Researcher: The site on the Rho-binding antiterminator from Marinomonas is mostly β-strand, mixing small hydrophobic side chains with charged ones. How does a nanobody cover the greasy parts while satisfying the polar groups beside them?

The target sequence is: MVGLFHYPVALALKTGEVITGKALDTKRNASREECIEIEQDHKAVLVVLDSIAKLNILVDNPYFDEVVFE

The starting nanobody is: QVQLQESGGGLVQAGGSLRLSCAASGSIENILLAGWYRQAPGKQRELLASIYYDGYTYYADSVKDRFTISRDNAKNTVYLQINSLKPEDTAVYYCNSIYIDPDYNVTYYWGQGTQVTVSS

Modeller: Every structure and outcome here is a computed prediction, untested by experiment. Numbering runs sequentially along each chain, without an antibody scheme.

Researcher: Binder Tyr53, in CDR2, rests against target Phe64. Does Tyr53Phe push predicted affinity up or down?

Modeller: Far down, with no reliable binding arrangement predicted. Only a hydroxyl is removed, and the contacts don't explain the loss.

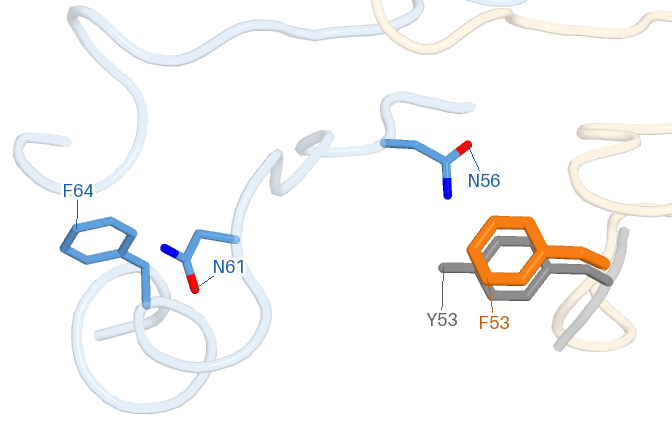
Tyr53Phe near target Asn56, Asn61 and Phe64, with the old side chain gray, the new one orange and target residues blue. The close-ups each come from a single predicted structure, whose polar contacts are dashed; a bond that most other predictions lack is treated as absent in the text.

Researcher: Binder Leu33 grazes target Val18, Ile98 packs against it, and Tyr56 touches target Lys54 while hydrogen-bonding to Ala53's backbone. Do Leu33Met, Tyr56Gln and Ile98Ser together disrupt association?

Modeller: Yes, severely: no convincing complex is predicted. Losing hydrophobic surface may be responsible, but no single mutation can be blamed.

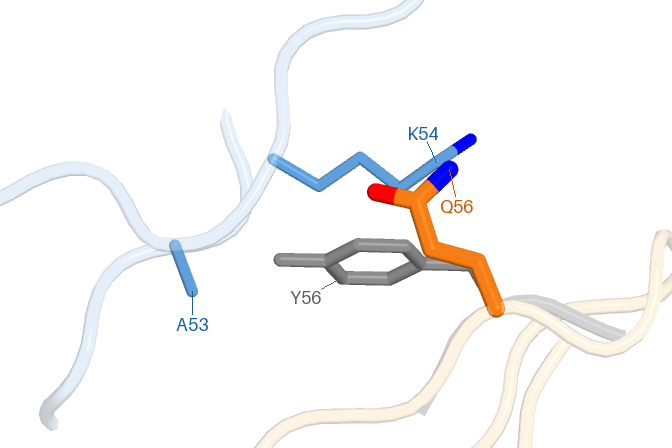
Tyr56Gln overlaid on the parent's pose, beside target Ala53 and Lys54.

Researcher: Val106, in CDR3, contacts target Val18. What happens to binding with Val106Pro?

Modeller: Predicted binding increases, and this mutant becomes the parent sequence. Proline keeps that contact, and framework Leu47 gains one with target Lys14. Stiffening the loop may help in this particular background.

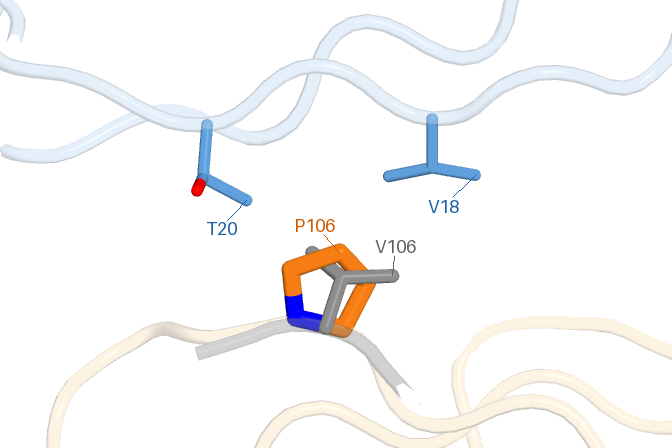
Val106Pro beside target Val18 and Thr20.

Researcher: Binder Ile31 has no steady partner, Tyr52 lies against target Ala12 and Lys54, and Pro106 meets target Val18. Is the Ile31Glu, Tyr52Phe, Pro106Val mutant a stronger binder?

Modeller: Yes, it is predicted to be stronger, and all three mutations are carried forward. Phe52 and Val106 keep the same partners, Glu31 has none, and binder Ile100 loses target Phe64. Phenylalanine may suit alanine's methyl and lysine's hydrocarbon stem, but its contribution isn't isolated.

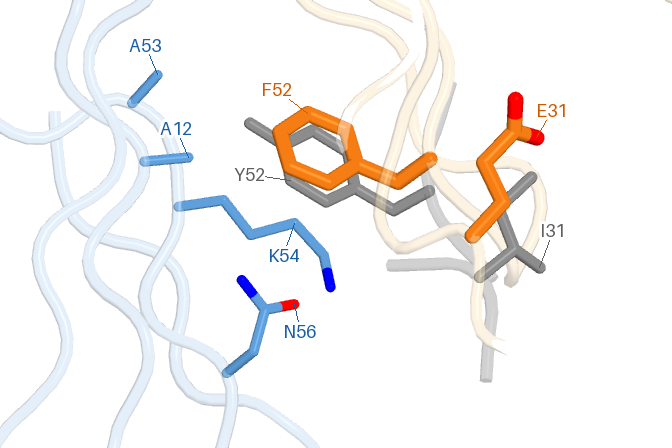
Tyr52Phe and Ile31Glu, with target Ala12, Ala53, Lys54 and Asn56.

Researcher: Binder Tyr56 now touches target Lys54 and Val68, while binder Asn30 and Asp103 lack steady contacts. Which way do Asn30Gly, Tyr56Phe and Asp103Ser move affinity?

Modeller: Neither way appreciably, in the prediction, so the parent sequence stays. Phe56 keeps Lys54 but loses Val68, and Gly30 just brushes target Phe64. The retained ring may suffice.

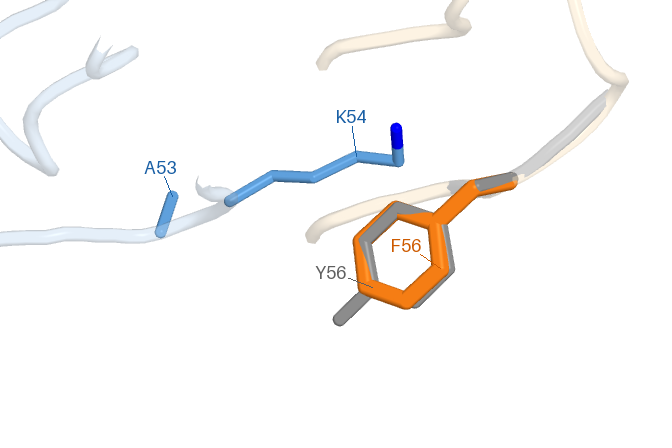
Tyr56Phe near target Ala53 and Lys54, with the parent overlaid on the mutant's pose.

Researcher: Binder Tyr104 contacts target Pro8 and Leu58 and makes a backbone hydrogen bond to Thr20. Phe52 covers target Ala12 and Lys54, and Val106 meets target Val18. Do Phe52Ile, Tyr104Ser and Val106Ile disrupt association?

Modeller: Yes, predicted association suffers greatly, leaving no dependable pose. Removing two aromatic rings is a plausible cause, though the mutations can't be separated.

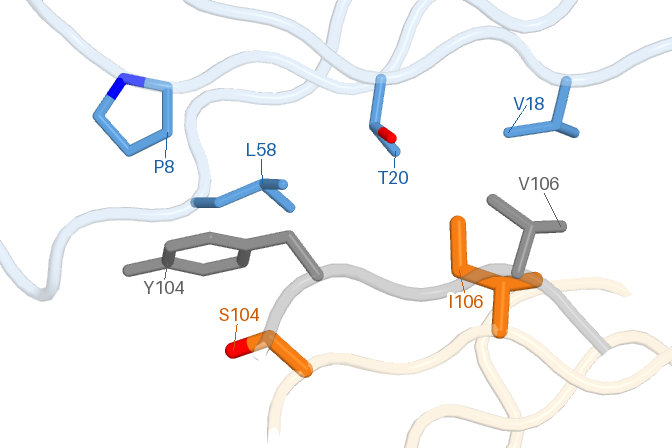
Tyr104Ser and Val106Ile on the parent's pose, with target Pro8, Val18, Thr20 and Leu58.

Researcher: In this parent sequence, Tyr53 only skims target Lys54 and Asn56. What happens if I introduce Tyr53Phe here?

Modeller: Predicted binding stays put, and the mutation isn't kept. Phenylalanine skims the same residues. Given the earlier loss, this hydroxyl's importance seems to depend on the surrounding sequence.

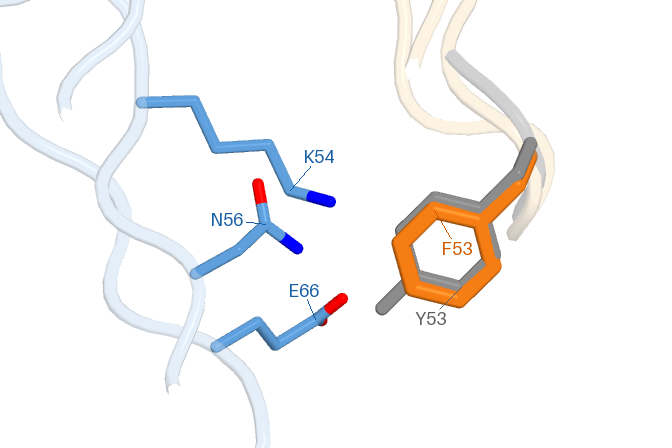
Tyr53Phe near target Lys54, Asn56 and Glu66.

Researcher: Binder Leu33 and Ile98 meet target Val18, the former only lightly, and Phe52 covers target Ala12 and Lys54. Is the Leu33Gln, Phe52Gln, Ile98Val mutant stronger?

Modeller: No, it is modelled as much weaker. Val98 keeps Val18, and Gln33 and Tyr56 gain hydrogen bonds to the target backbone at Gly16 and Ala53, respectively. But Gln52 loses Ala12, and binder Leu32, Tyr37 and Leu47 lose target Asn56, Gly16 and Lys14. The new bonds apparently can't repay the lost packing.

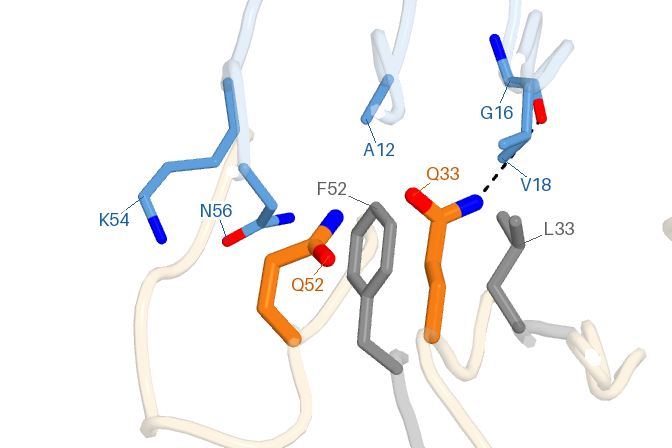
Phe52Gln and Leu33Gln, with target Ala12, Gly16, Val18 and Lys54.

Researcher: In CDR2, Phe52 contacts target Ala12 and Lys54, Tyr56 contacts target Lys54 and Val68, and Tyr58 contacts target Lys14 and Ala53. Do Phe52Tyr, Tyr56His and Tyr58Gln raise or lower affinity?

Modeller: They lower predicted affinity sharply, and the binder shifts. Tyr52 now meets target Pro8, Thr20 and Gly21, hydrogen-bonding to that glycine's backbone. His56 grazes target Asp41, Gln58 reaches target Lys22, and binder Leu32, Tyr37 and Leu47 again lose contacts. Tyr52 fits the original site in earlier designs, so I suspect the other two mutations.

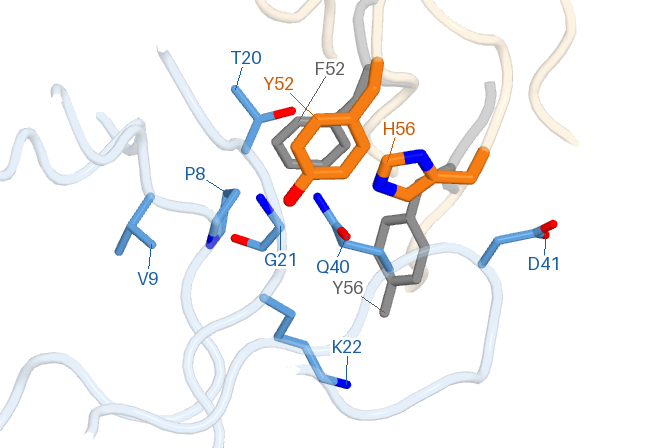
Phe52Tyr and Tyr56His near target Pro8, Thr20, Gly21 and Asp41, with the parent overlaid on the mutant's pose.

Researcher: Binder Tyr108 hydrogen-bonds to the backbone of target Val18, the residue that Ile98 contacts and Leu33 brushes. Do Leu33Asp, Ile98Met and Tyr108Lys disrupt association?

Modeller: Yes, heavily, with no credible complex predicted. Charges around a hydrophobic valine are probably costly, as losing the tyrosine's bond may be, but their shares are unknown.

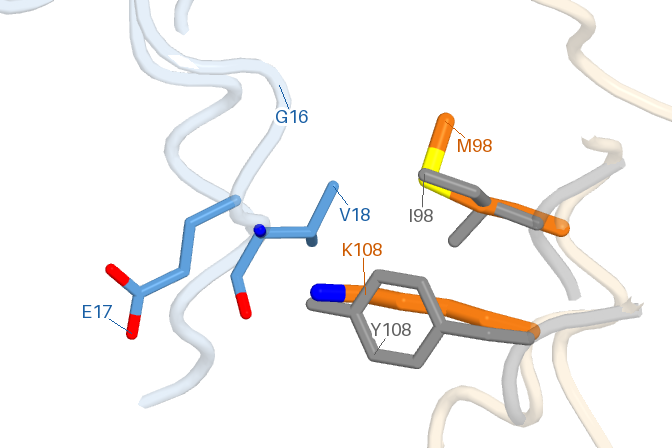
Tyr108Lys and Ile98Met on the parent's pose, beside target Gly16, Glu17 and Val18.

Researcher: Suppose I introduce Phe52Ser alone, replacing the ring over target Ala12 and Lys54. What happens to binding?

Modeller: Predicted binding decreases steeply, and no trustworthy pose emerges. This isolates position 52: serine is probably too small and polar to cover that patch.

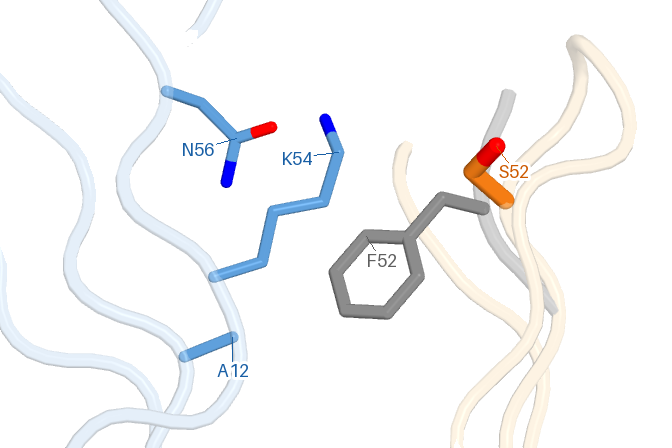
Phe52Ser on the parent's pose, near target Ala12, Lys54 and Asn56.

Researcher: Binder Val106 still sits against target Val18. Is the Val106Pro mutant stronger in this background?

Modeller: No, it is expected to bind about as well, so valine stays. Proline makes the same contact, suggesting that either serves and that proline's earlier advantage depends on context.

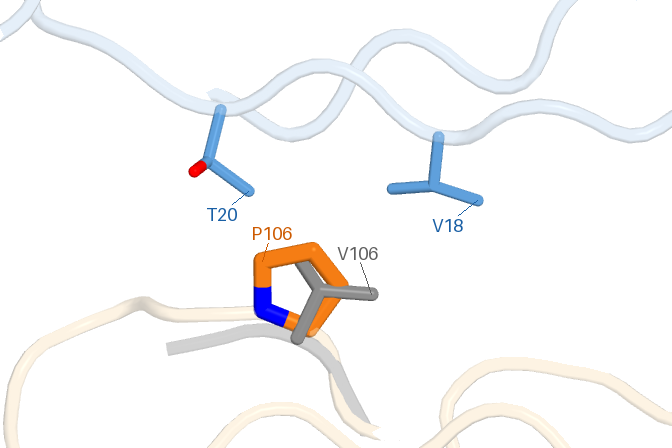
Val106Pro with target Val18 and Thr20.

Researcher: Binder Tyr56 leans on target Lys54 and Val68. Does Tyr56Phe alone send affinity up or down?

Modeller: Neither direction, the prediction suggests, and tyrosine stays. Phe56 holds Lys54 without Val68, so the hydroxyl and that second contact both look dispensable.

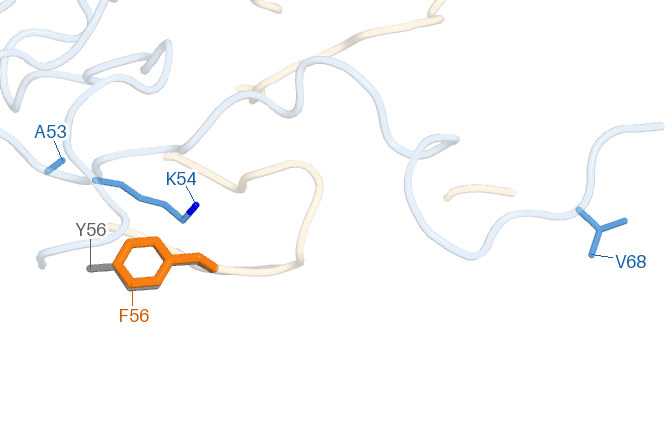
Tyr56Phe beside target Ala53, Lys54 and Val68.

Researcher: Ile28, in CDR1, makes no lasting contact with the target. Does Ile28Thr disrupt association?

Modeller: No, modelled association is essentially unaffected, presumably because threonine also stays clear of the interface. The parent sequence is unchanged.

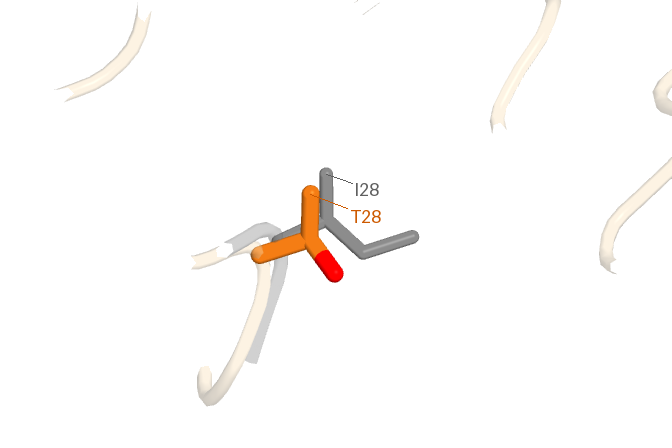
Ile28Thr, with no target residue near enough to draw.

Researcher: Binder Tyr58 lies against target Lys14 and Ala53. What does Tyr58Phe do to binding?

Modeller: Predicted binding holds roughly steady, and tyrosine is retained. Phenylalanine keeps both contacts, which suggests that the ring does the work.

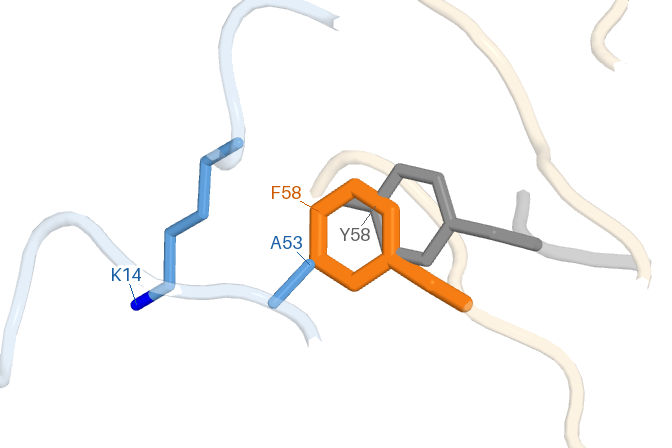
Tyr58Phe beside target Lys14 and Ala53.

Researcher: Tyr58Asn replaces that same ring on target Lys14 and Ala53. Is this mutant a stronger binder?

Modeller: No, it is predicted to be weaker. Asn58 keeps only Ala53, while framework Tyr37 and Leu47 lose target Gly16 and Lys14. A short amide probably can't span the patch or support the neighbouring packing.

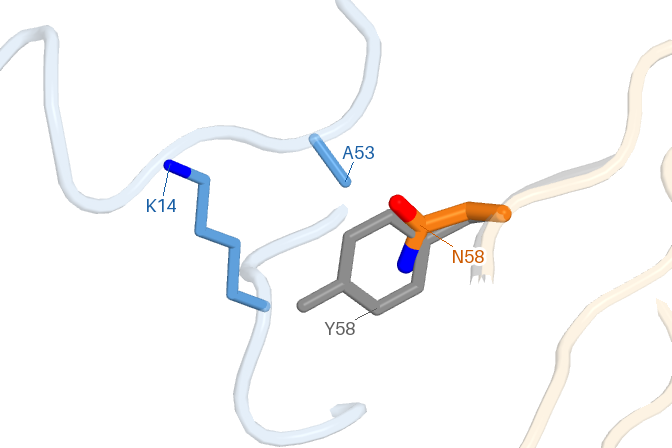
Tyr58Asn beside target Lys14 and Ala53.

Researcher: Binder Asp54 forms a salt bridge with target Lys54 but sits near the target's like-charged Glu66. Does Asp54Leu push affinity up or down?

Modeller: Down, by the prediction. Leucine packs against Glu66 and gives up the salt bridge, which seems worth more than relief from the repulsion.

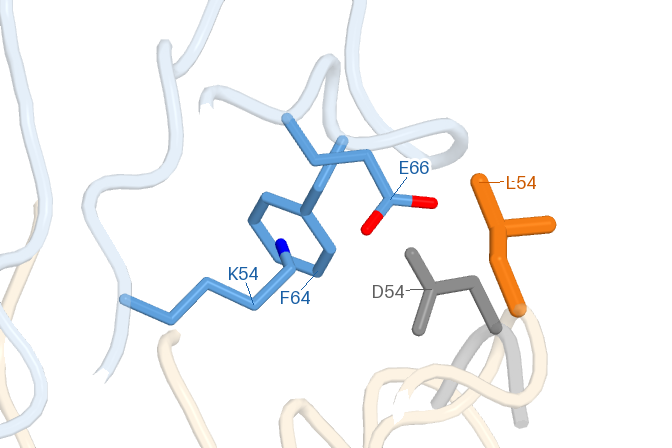
Asp54Leu near target Lys54, Phe64 and Glu66.

Researcher: Which design comes out best overall?

Modeller: The one carrying Ile31Glu and Tyr52Phe. It is predicted to bind far better than the start, with moderate confidence in its interface.

Its sequence is: QVQLQESGGGLVQAGGSLRLSCAASGSIENELLAGWYRQAPGKQRELLASIFYDGYTYYADSVKDRFTISRDNAKNTVYLQINSLKPEDTAVYYCNSIYIDPDYNVTYYWGQGTQVTVSS

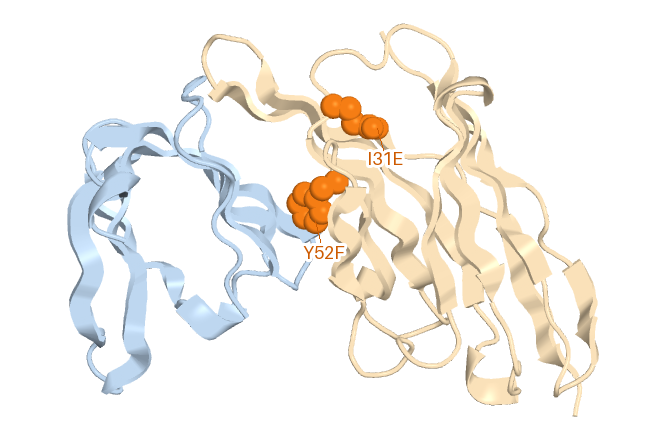
The whole final complex, with the target pale blue, the binder pale orange and side chains that differ from the start as orange spheres.

Researcher: What does this target want from a binder?

Modeller: The predictions favor aromatic rings across CDR2: phenylalanine at 52 over target Ala12 and Lys54, and tyrosine or phenylalanine at 56 and 58, against target Lys54 and Lys14 respectively. Binder Asp54 supplies the countercharge for target Lys54.

Around target Val18, they favor hydrophobic side chains: binder Leu32, Ile98, and valine or proline at 106. Binder Tyr104 and Tyr108 add hydrogen bonds along that strand, and framework Tyr37 and Leu47 cover target Lys14 to Gly16, though no mutant isolates these four.

They argue against small or polar replacements for the rings at 52 and 58, against losing the salt bridge and, more tentatively, against charges beside target Val18. Binder Tyr53 is safest left alone, since the predicted cost of losing its hydroxyl ranges from negligible to large.